Biochemist: The target is an endonuclease domain-containing protein from Blastococcus, possibly just one domain of it, and the binder is a nanobody.

Target sequence: MPVTSALRTAWDVAALESLGTAVSALDAMVRAGSVDQAALDSMVRSGAGRWGVTRVRRAVGLIDPRAASPPESRVRVALVMAGLQPVLQYEIETHEGLVHVDLAFPEARLAVEYEGAYHFEEDQIVRDDARYARLRRAGWTVIRLSAADLRDLDAVVARIRAALA

Starting nanobody: QVQLQESGGGLVQAGGSLRLSCAASGRISLNTIMGWYRQAPGKERELVATILSFGYTKYADSVRGRFTIARDNAKNTVYLQMNSLNPEDTAVYYCNASPVYRSPRTTYNYWGQGTQVTVSS

Predicted starting complex, target first:
Amino acid sequence: MPVTSALRTAWDVAALESLGTAVSALDAMVRAGSVDQAALDSMVRSGAGRWGVTRVRRAVGLIDPRAASPPESRVRVALVMAGLQPVLQYEIETHEGLVHVDLAFPEARLAVEYEGAYHFEEDQIVRDDARYARLRRAGWTVIRLSAADLRDLDAVVARIRAALA
Amino acid sequence: QVQLQESGGGLVQAGGSLRLSCAASGRISLNTIMGWYRQAPGKERELVATILSFGYTKYADSVRGRFTIARDNAKNTVYLQMNSLNPEDTAVYYCNASPVYRSPRTTYNYWGQGTQVTVSS
């Protein structure tokens, strides 16, 4: 079966990169429309014995193109590989309105948010603090992750597990 | 819509073995967790085992080492090999298929009708 240039690139990335990097790249490619998730699925199913198929199958099984950023994808993958099942793109209904969070464990009222380094705008900082205060008033625990936190995803998972206990 | 059909349940003596199968009526995406849950009389449904499309598994502590889950993606089928059965394994066993990631817009959560496993002492 002929393979498009984009599909070949997706395979190579999935076969060669670490799992979190591979999934975040595939999420971005599918979100951008440069690669079709169904085509990836079919290529994996027909690729028995093809070089890298074990690594590609793992990455393809963990795609969700709704991820807005690579850090979100990496945290998500780490949680699933640790046996946890986050709810993605969750909207929390509060008395003060709806609050959108990247990752949630609603049963435990736990929200997990990634805050990028571009968070230097004063207006954005004020809106974010108000948003988190609304979540806390609604009985939610909020874990806010920095870029530095993502250097140790095992520690991030442990922190989330402790909050779920 | 996907329908899940369990088979392989029955009556077995303590120490014996059974193999459950669950066949899906259609193609199961690679982004689906498949697994087994069980419910004993008077108890809540509990996880037994789950498996991802690439073979990653999770087991309840009570069955670890005795039960093995396997998945055939080509046949859209999941299996549960149950060894060293004891009377406390007696339950209705349910097959489940759900998305790897939960989401407000991803609403599918498929359950089979259940198959009875009875372990006599």

Both chains are numbered sequentially, without an antibody scheme. What is the site like?

Structural biologist: It spans helices, loops and a strand, with the target's hydrophobic Leu62, Val80, Met81 and Leu88 among charged residues such as Asp41, Arg45, Arg66 and Arg76. All structures and binding outcomes here are computed, with no measurements behind them.

Biochemist: With the starting nanobody as the reference, what does phenylalanine 54 to proline do?

Structural biologist: Phe54, in CDR2, rests against the target's Arg57, Arg58, Leu62 and Met81. The mutant is expected to be a much weaker binder. It has no reliable placement, so I can only infer that losing the ring or constraining the backbone is costly.

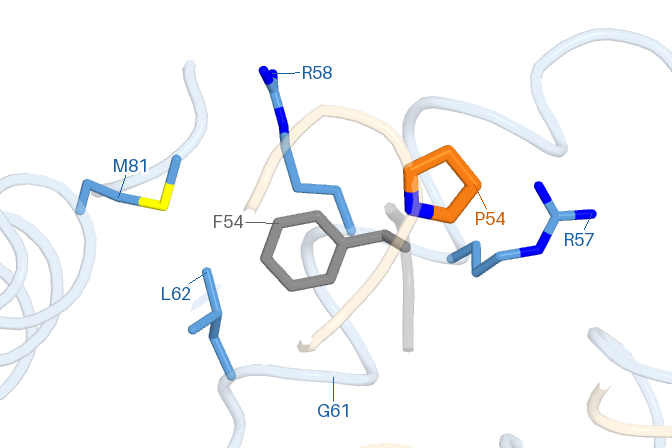
Phenylalanine 54 to proline, overlaid on the reference pose, with the old side chain gray, the new one orange, and target residues including Arg57, Leu62 and Met81 blue. These views use one predicted model apiece and draw its polar contacts as dashes; the text goes by what most predictions agree on, which may be fewer bonds.

Biochemist: And phenylalanine 54 to tyrosine?

Structural biologist: That adds a hydroxyl to the same ring, and the calculation strongly disfavors it. No convincing complex emerges. Perhaps this patch has no room or partner for a polar tip.

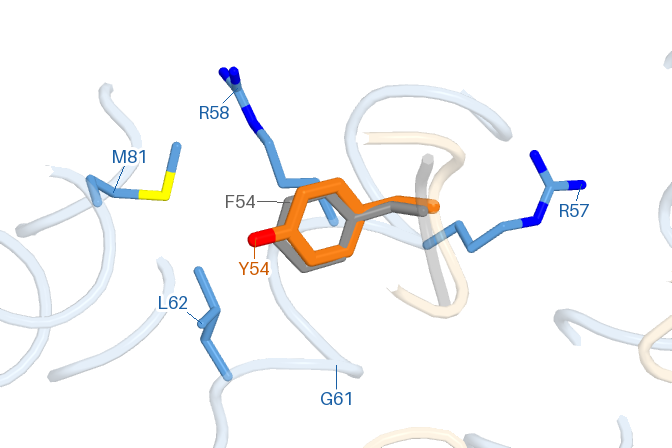
Phenylalanine 54 to tyrosine, beside target Arg57, Arg58, Leu62 and Met81.

Biochemist: What about tyrosine 101 to leucine with serine 103 to isoleucine?

Structural biologist: Both are in CDR3. Tyr101 contacts the target's Leu62, Asp64, Arg76, Val80 and Leu88, hydrogen bonding to Arg76 and the Leu62 backbone, while Ser103 bonds to target Arg66. The pair is predicted to impair binding severely. The pose becomes uncertain, and either edit could be responsible.

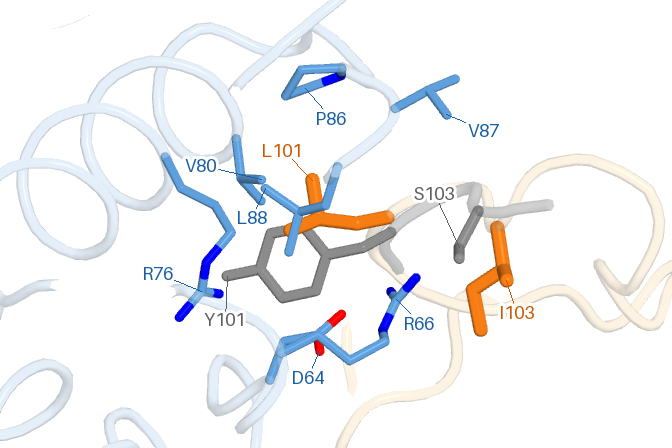
Tyrosine 101 to leucine and serine 103 to isoleucine, near target Arg66, Arg76 and Leu88.

Biochemist: And tyrosine 101 to phenylalanine?

Structural biologist: This removes the hydroxyl from the ring lying by target Leu62 and Arg76. It is predicted to improve binding and becomes the reference. Phe101 loses the tyrosine's hydrogen bonds and its contact with target Asp64, but keeps the other packing, and its backbone bonds to target Arg66. The hydroxyl's bonding may not have repaid the cost of shedding water.

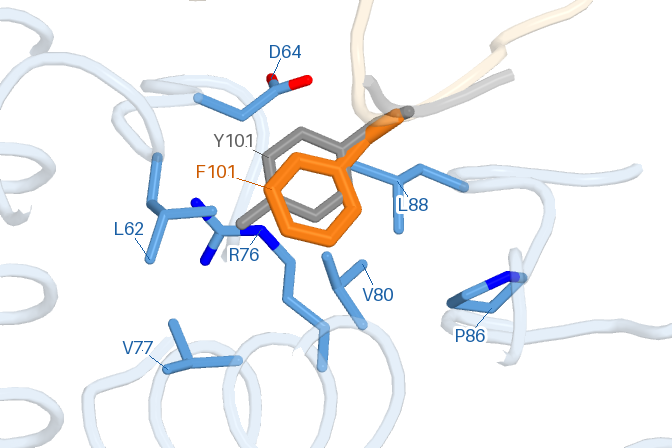
Tyrosine 101 to phenylalanine, among target Leu62, Arg76, Val80 and Leu88.

Biochemist: How does phenylalanine 101 to tryptophan compare?

Structural biologist: It replaces the ring nestled among target Leu62, Arg76, Val80 and Leu88, and a weaker binder is expected. Trp101 keeps those neighbors and bonds to the Leu62 backbone, but the bond to target Arg66 goes, and the binder's Val100 leaves target Val80. The larger ring probably shifts the loop.

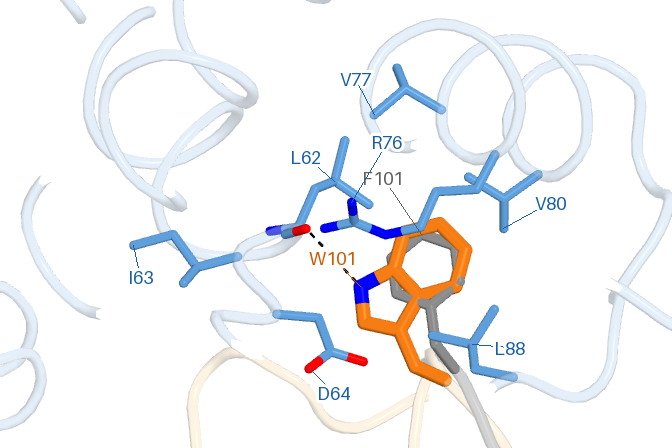
Phenylalanine 101 to tryptophan, with target Leu62, Asp64, Arg76 and Val80.

Biochemist: What of leucine 30 to phenylalanine with phenylalanine 101 to leucine?

Structural biologist: Leu30, in CDR1, lies against target Asp41, Val44, Arg45 and Val60, its backbone bonded to Asp41, and Phe101 sits as before. This mutant is heavily disfavored and cannot be placed with confidence. Leucine at 101 again accompanies a large loss, but crowding at 30 could also explain it.

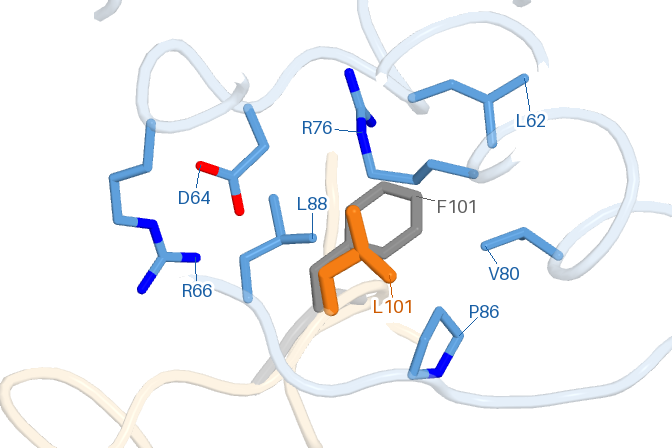
Phenylalanine 101 to leucine, near target Leu62, Arg76, Val80 and Leu88.

Biochemist: And threonine 106 to phenylalanine?

Structural biologist: Thr106, in CDR3, hydrogen bonds to target Arg66. Predicted binding is about the same, so the reference stays. The new ring leans on Arg66, and the binder's Arg105 gains a salt bridge to target Glu91, plausibly an even trade for the lost bond.

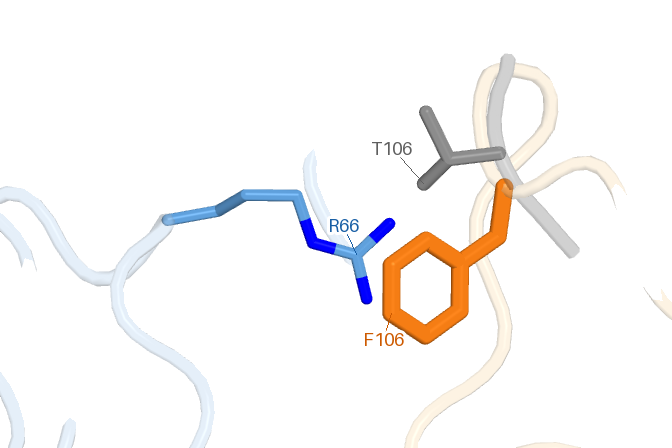
Threonine 106 to phenylalanine, beside target Arg66.

Biochemist: What happens with lysine 58 to asparagine and serine 98 to glycine?

Structural biologist: Lys58, in CDR2, bonds to the backbone of target Gly83, while Ser98, in CDR3, has no lasting contact. The calculation shows no real preference, and neither edit is kept. Asn58 only grazes target Gln85 and Gly98 remains unengaged, suggesting that the lysine's bond is dispensable.

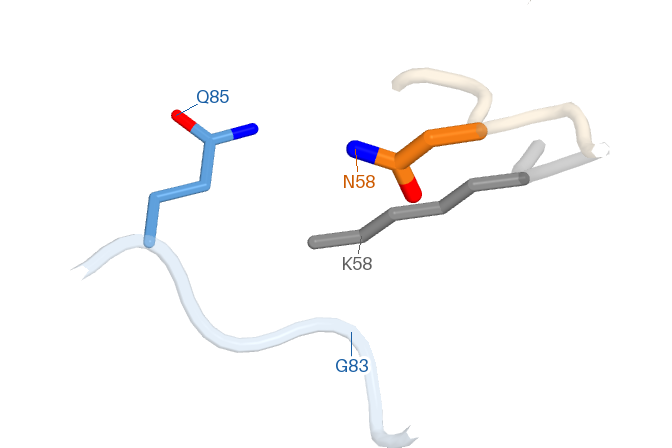
Lysine 58 to asparagine, near target Gly83 and Gln85.

Biochemist: And lysine 58 to serine with proline 99 to histidine?

Structural biologist: Lys58 has that same bond, and Pro99, in CDR3, just brushes target Gln85. A far weaker binder is expected, with no dependable pose. Since asparagine is tolerated at 58, I suspect the proline helps shape CDR3, though the edits are not separated.

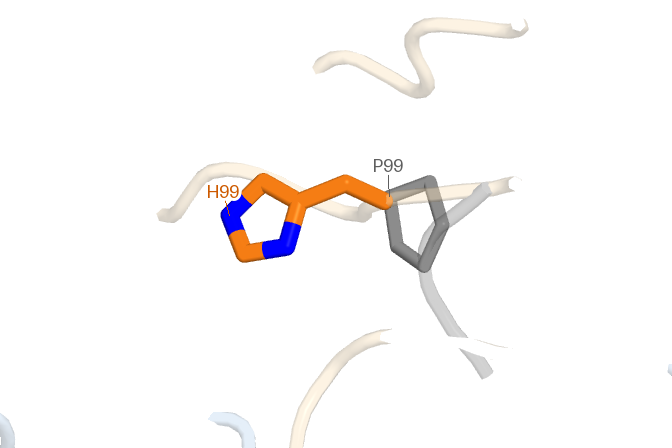
Proline 99 to histidine, overlaid on the reference pose, with no target residue near enough to draw.

Biochemist: How about phenylalanine 54 to histidine with serine 103 to glycine?

Structural biologist: In this reference Phe54 touches target Arg57, Arg58, Gly61, Leu62 and Met81, and Ser103 bonds to target Arg66. The edits are predicted to impair binding greatly. His54 retains only Arg58, while Gly103 skims target Arg66, Val87 and Leu88. Lost hydrophobic packing and a looser CDR3 may both contribute.

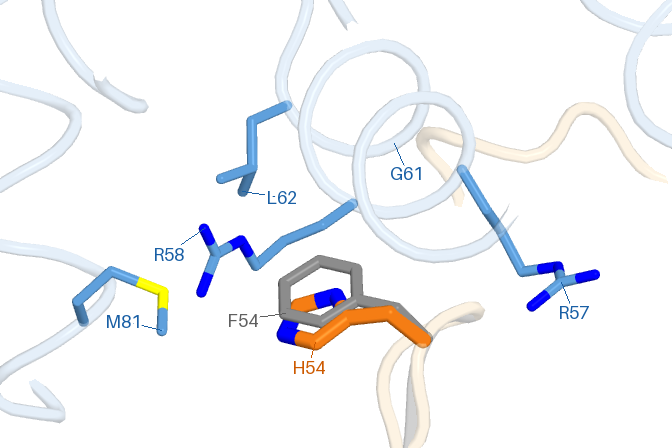
Phenylalanine 54 to histidine, with target Arg57, Arg58, Leu62 and Met81.

Biochemist: And asparagine 31 to glutamate with phenylalanine 54 to valine?

Structural biologist: Asn31, in CDR1, touches target Gly61, as Phe54 does, and bonds to the backbone of target Ile63. The calculation strongly disfavors the pair and leaves the pose unresolved. Valine may be too short to replace the ring, and glutamate's side chain cannot donate hydrogen bonds as asparagine's can.

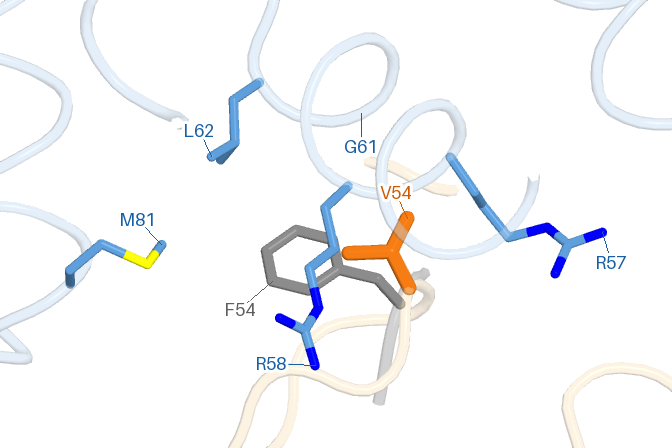
Phenylalanine 54 to valine, near target Arg58, Gly61, Leu62 and Met81.

Biochemist: What about isoleucine 28 to phenylalanine with phenylalanine 54 to isoleucine?

Structural biologist: Ile28, in CDR1, bonds through its backbone to target Arg45, and Phe54 covers its helical patch. This mutant is expected to bind much more weakly. There is no trustworthy pose to inspect. Hydrophobicity alone may not suffice at 54, although the edit at 28 could share the blame.

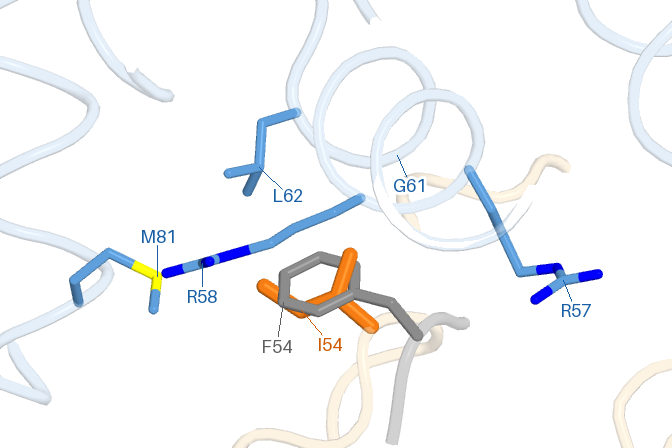
Phenylalanine 54 to isoleucine, beside target Arg57, Arg58, Leu62 and Met81.

Biochemist: And isoleucine 28 to leucine with phenylalanine 101 to serine?

Structural biologist: Ile28 makes that backbone bond, and Phe101 meets target Leu62, Arg76, Val80 and Leu88. Predicted binding is essentially unchanged, so the reference stands. Leu28 keeps the bond. Ser101 still contacts target Arg66, Arg76 and Leu88 and adds a hydrogen bond to Asp64, while the binder's Val100 reaches target Leu62. These gains may make up for the ring.

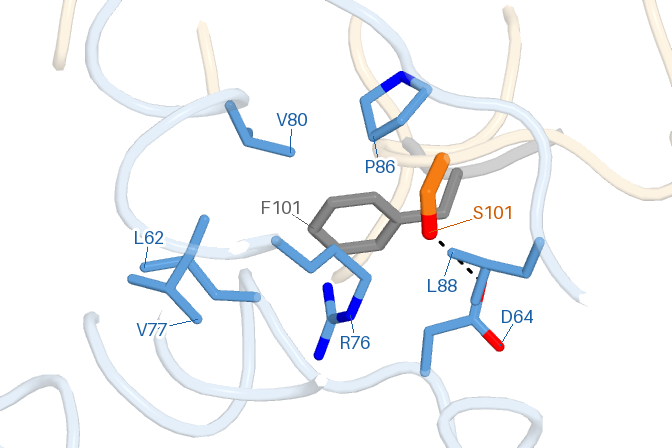
Phenylalanine 101 to serine, among target Leu62, Asp64, Arg76 and Leu88.

Biochemist: What does tyrosine 56 to asparagine do?

Structural biologist: Tyr56, in CDR2, lies on target Met81 and bonds to its backbone. The calculation puts the mutant level with the reference, and it is not carried forward. Asn56 hardly reaches Met81, so the tyrosine's contacts seem to add little.

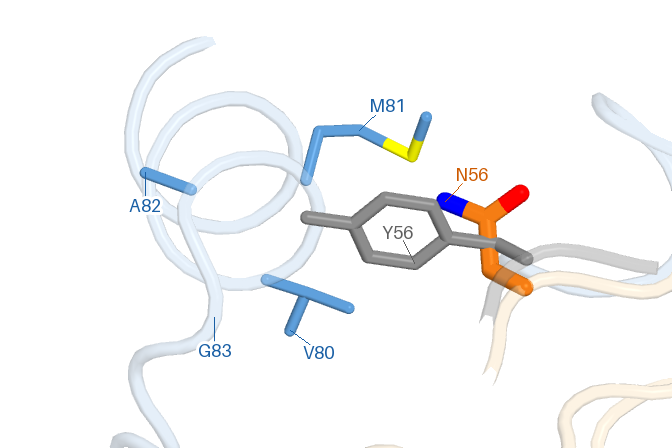
Tyrosine 56 to asparagine, near target Val80, Met81, Ala82 and Gly83.

Biochemist: And arginine 27 to glutamine with serine 103 to tyrosine?

Structural biologist: Arg27, in CDR1, bonds to target Ser42 and lies against the similarly charged Arg45, while Ser103 bonds to target Arg66. The mutant is expected to be a stronger binder, and both edits enter the reference. Gln27 makes only glancing contact with Arg45, and Tyr103 spreads over target Asp64, Arg66, Leu88 and Gln89. Reduced repulsion, broader packing or both could account for the gain.

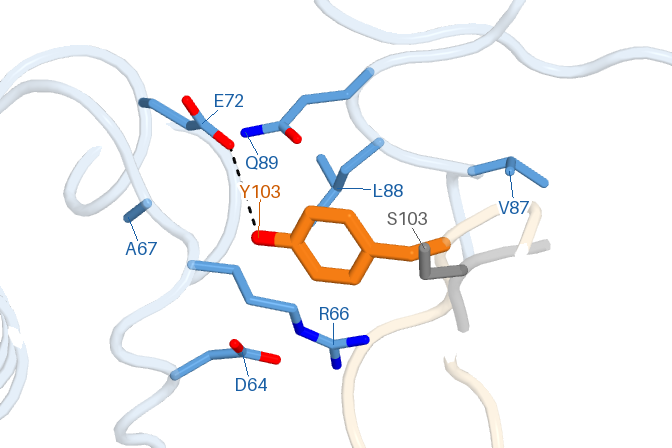
Serine 103 to tyrosine, with target Asp64, Arg66, Leu88 and Gln89.

Biochemist: What about serine 98 to glycine with arginine 102 to alanine?

Structural biologist: Ser98 has no regular partner on the target. Arg102, in CDR3, touches target Val87, bonds to the Gln85 backbone, pairs backbones with Leu88 and forms a salt bridge with target Glu107. The calculation favors this mutant, which becomes the reference. Ala102 keeps only the Val87 contact and the pairing, Gly98 stays unengaged, and Tyr103 now reaches target Glu72. The loop may settle better, but the contacts do not clearly explain the gain, and neither edit can be credited alone.

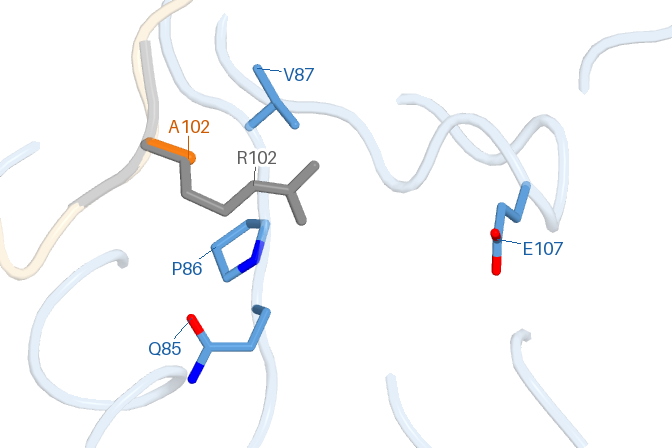
Arginine 102 to alanine, beside target Gln85, Pro86, Val87 and Glu107.

Biochemist: Which design comes out best overall?

Structural biologist: That reference, which is expected to be a much stronger binder than the start and has a confidently modelled interface. It carries arginine 27 to glutamine, serine 98 to glycine, tyrosine 101 to phenylalanine, arginine 102 to alanine and serine 103 to tyrosine.

Its sequence is: QVQLQESGGGLVQAGGSLRLSCAASGQISLNTIMGWYRQAPGKERELVATILSFGYTKYADSVRGRFTIARDNAKNTVYLQMNSLNPEDTAVYYCNAGPVFAYPRTTYNYWGQGTQVTVSS

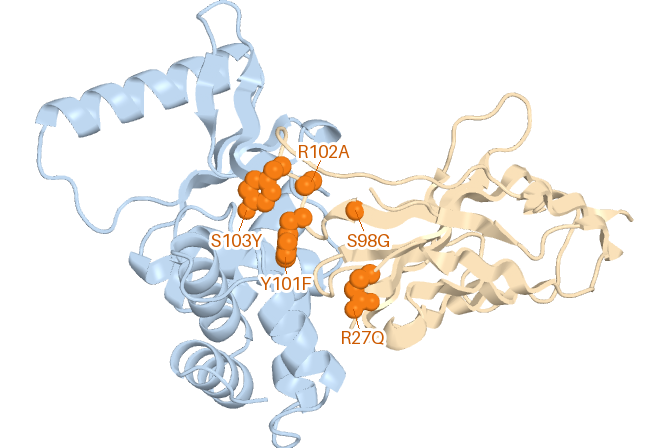
The whole final complex, with the target pale blue, the binder pale orange and side chains that differ from the start as orange spheres.

Biochemist: So what does this target want from a binder?

Structural biologist: The predictions favor phenylalanine at binder position 54, against target Leu62, Met81 and the neighboring arginines. In CDR3 they prefer phenylalanine to tyrosine or tryptophan at 101, although serine is tolerated alongside leucine at 28. As parts of paired edits, they also favor a small residue at 102, its backbone paired with target Leu88, and a tyrosine at 103, which in the final model lies on target Arg66 and hydrogen bonds to Glu72.

CDR1 holds target Asp41 and Arg45 through backbone bonds and the packing of Leu30, and a neutral residue at 27 may suit Arg45 better than a positive one. Binder positions 56, 58 and 106 each accept at least one quite different side chain. The predictions argue most clearly against replacing Phe54, even with tyrosine, and more tentatively against leucine at 101 or giving up Pro99.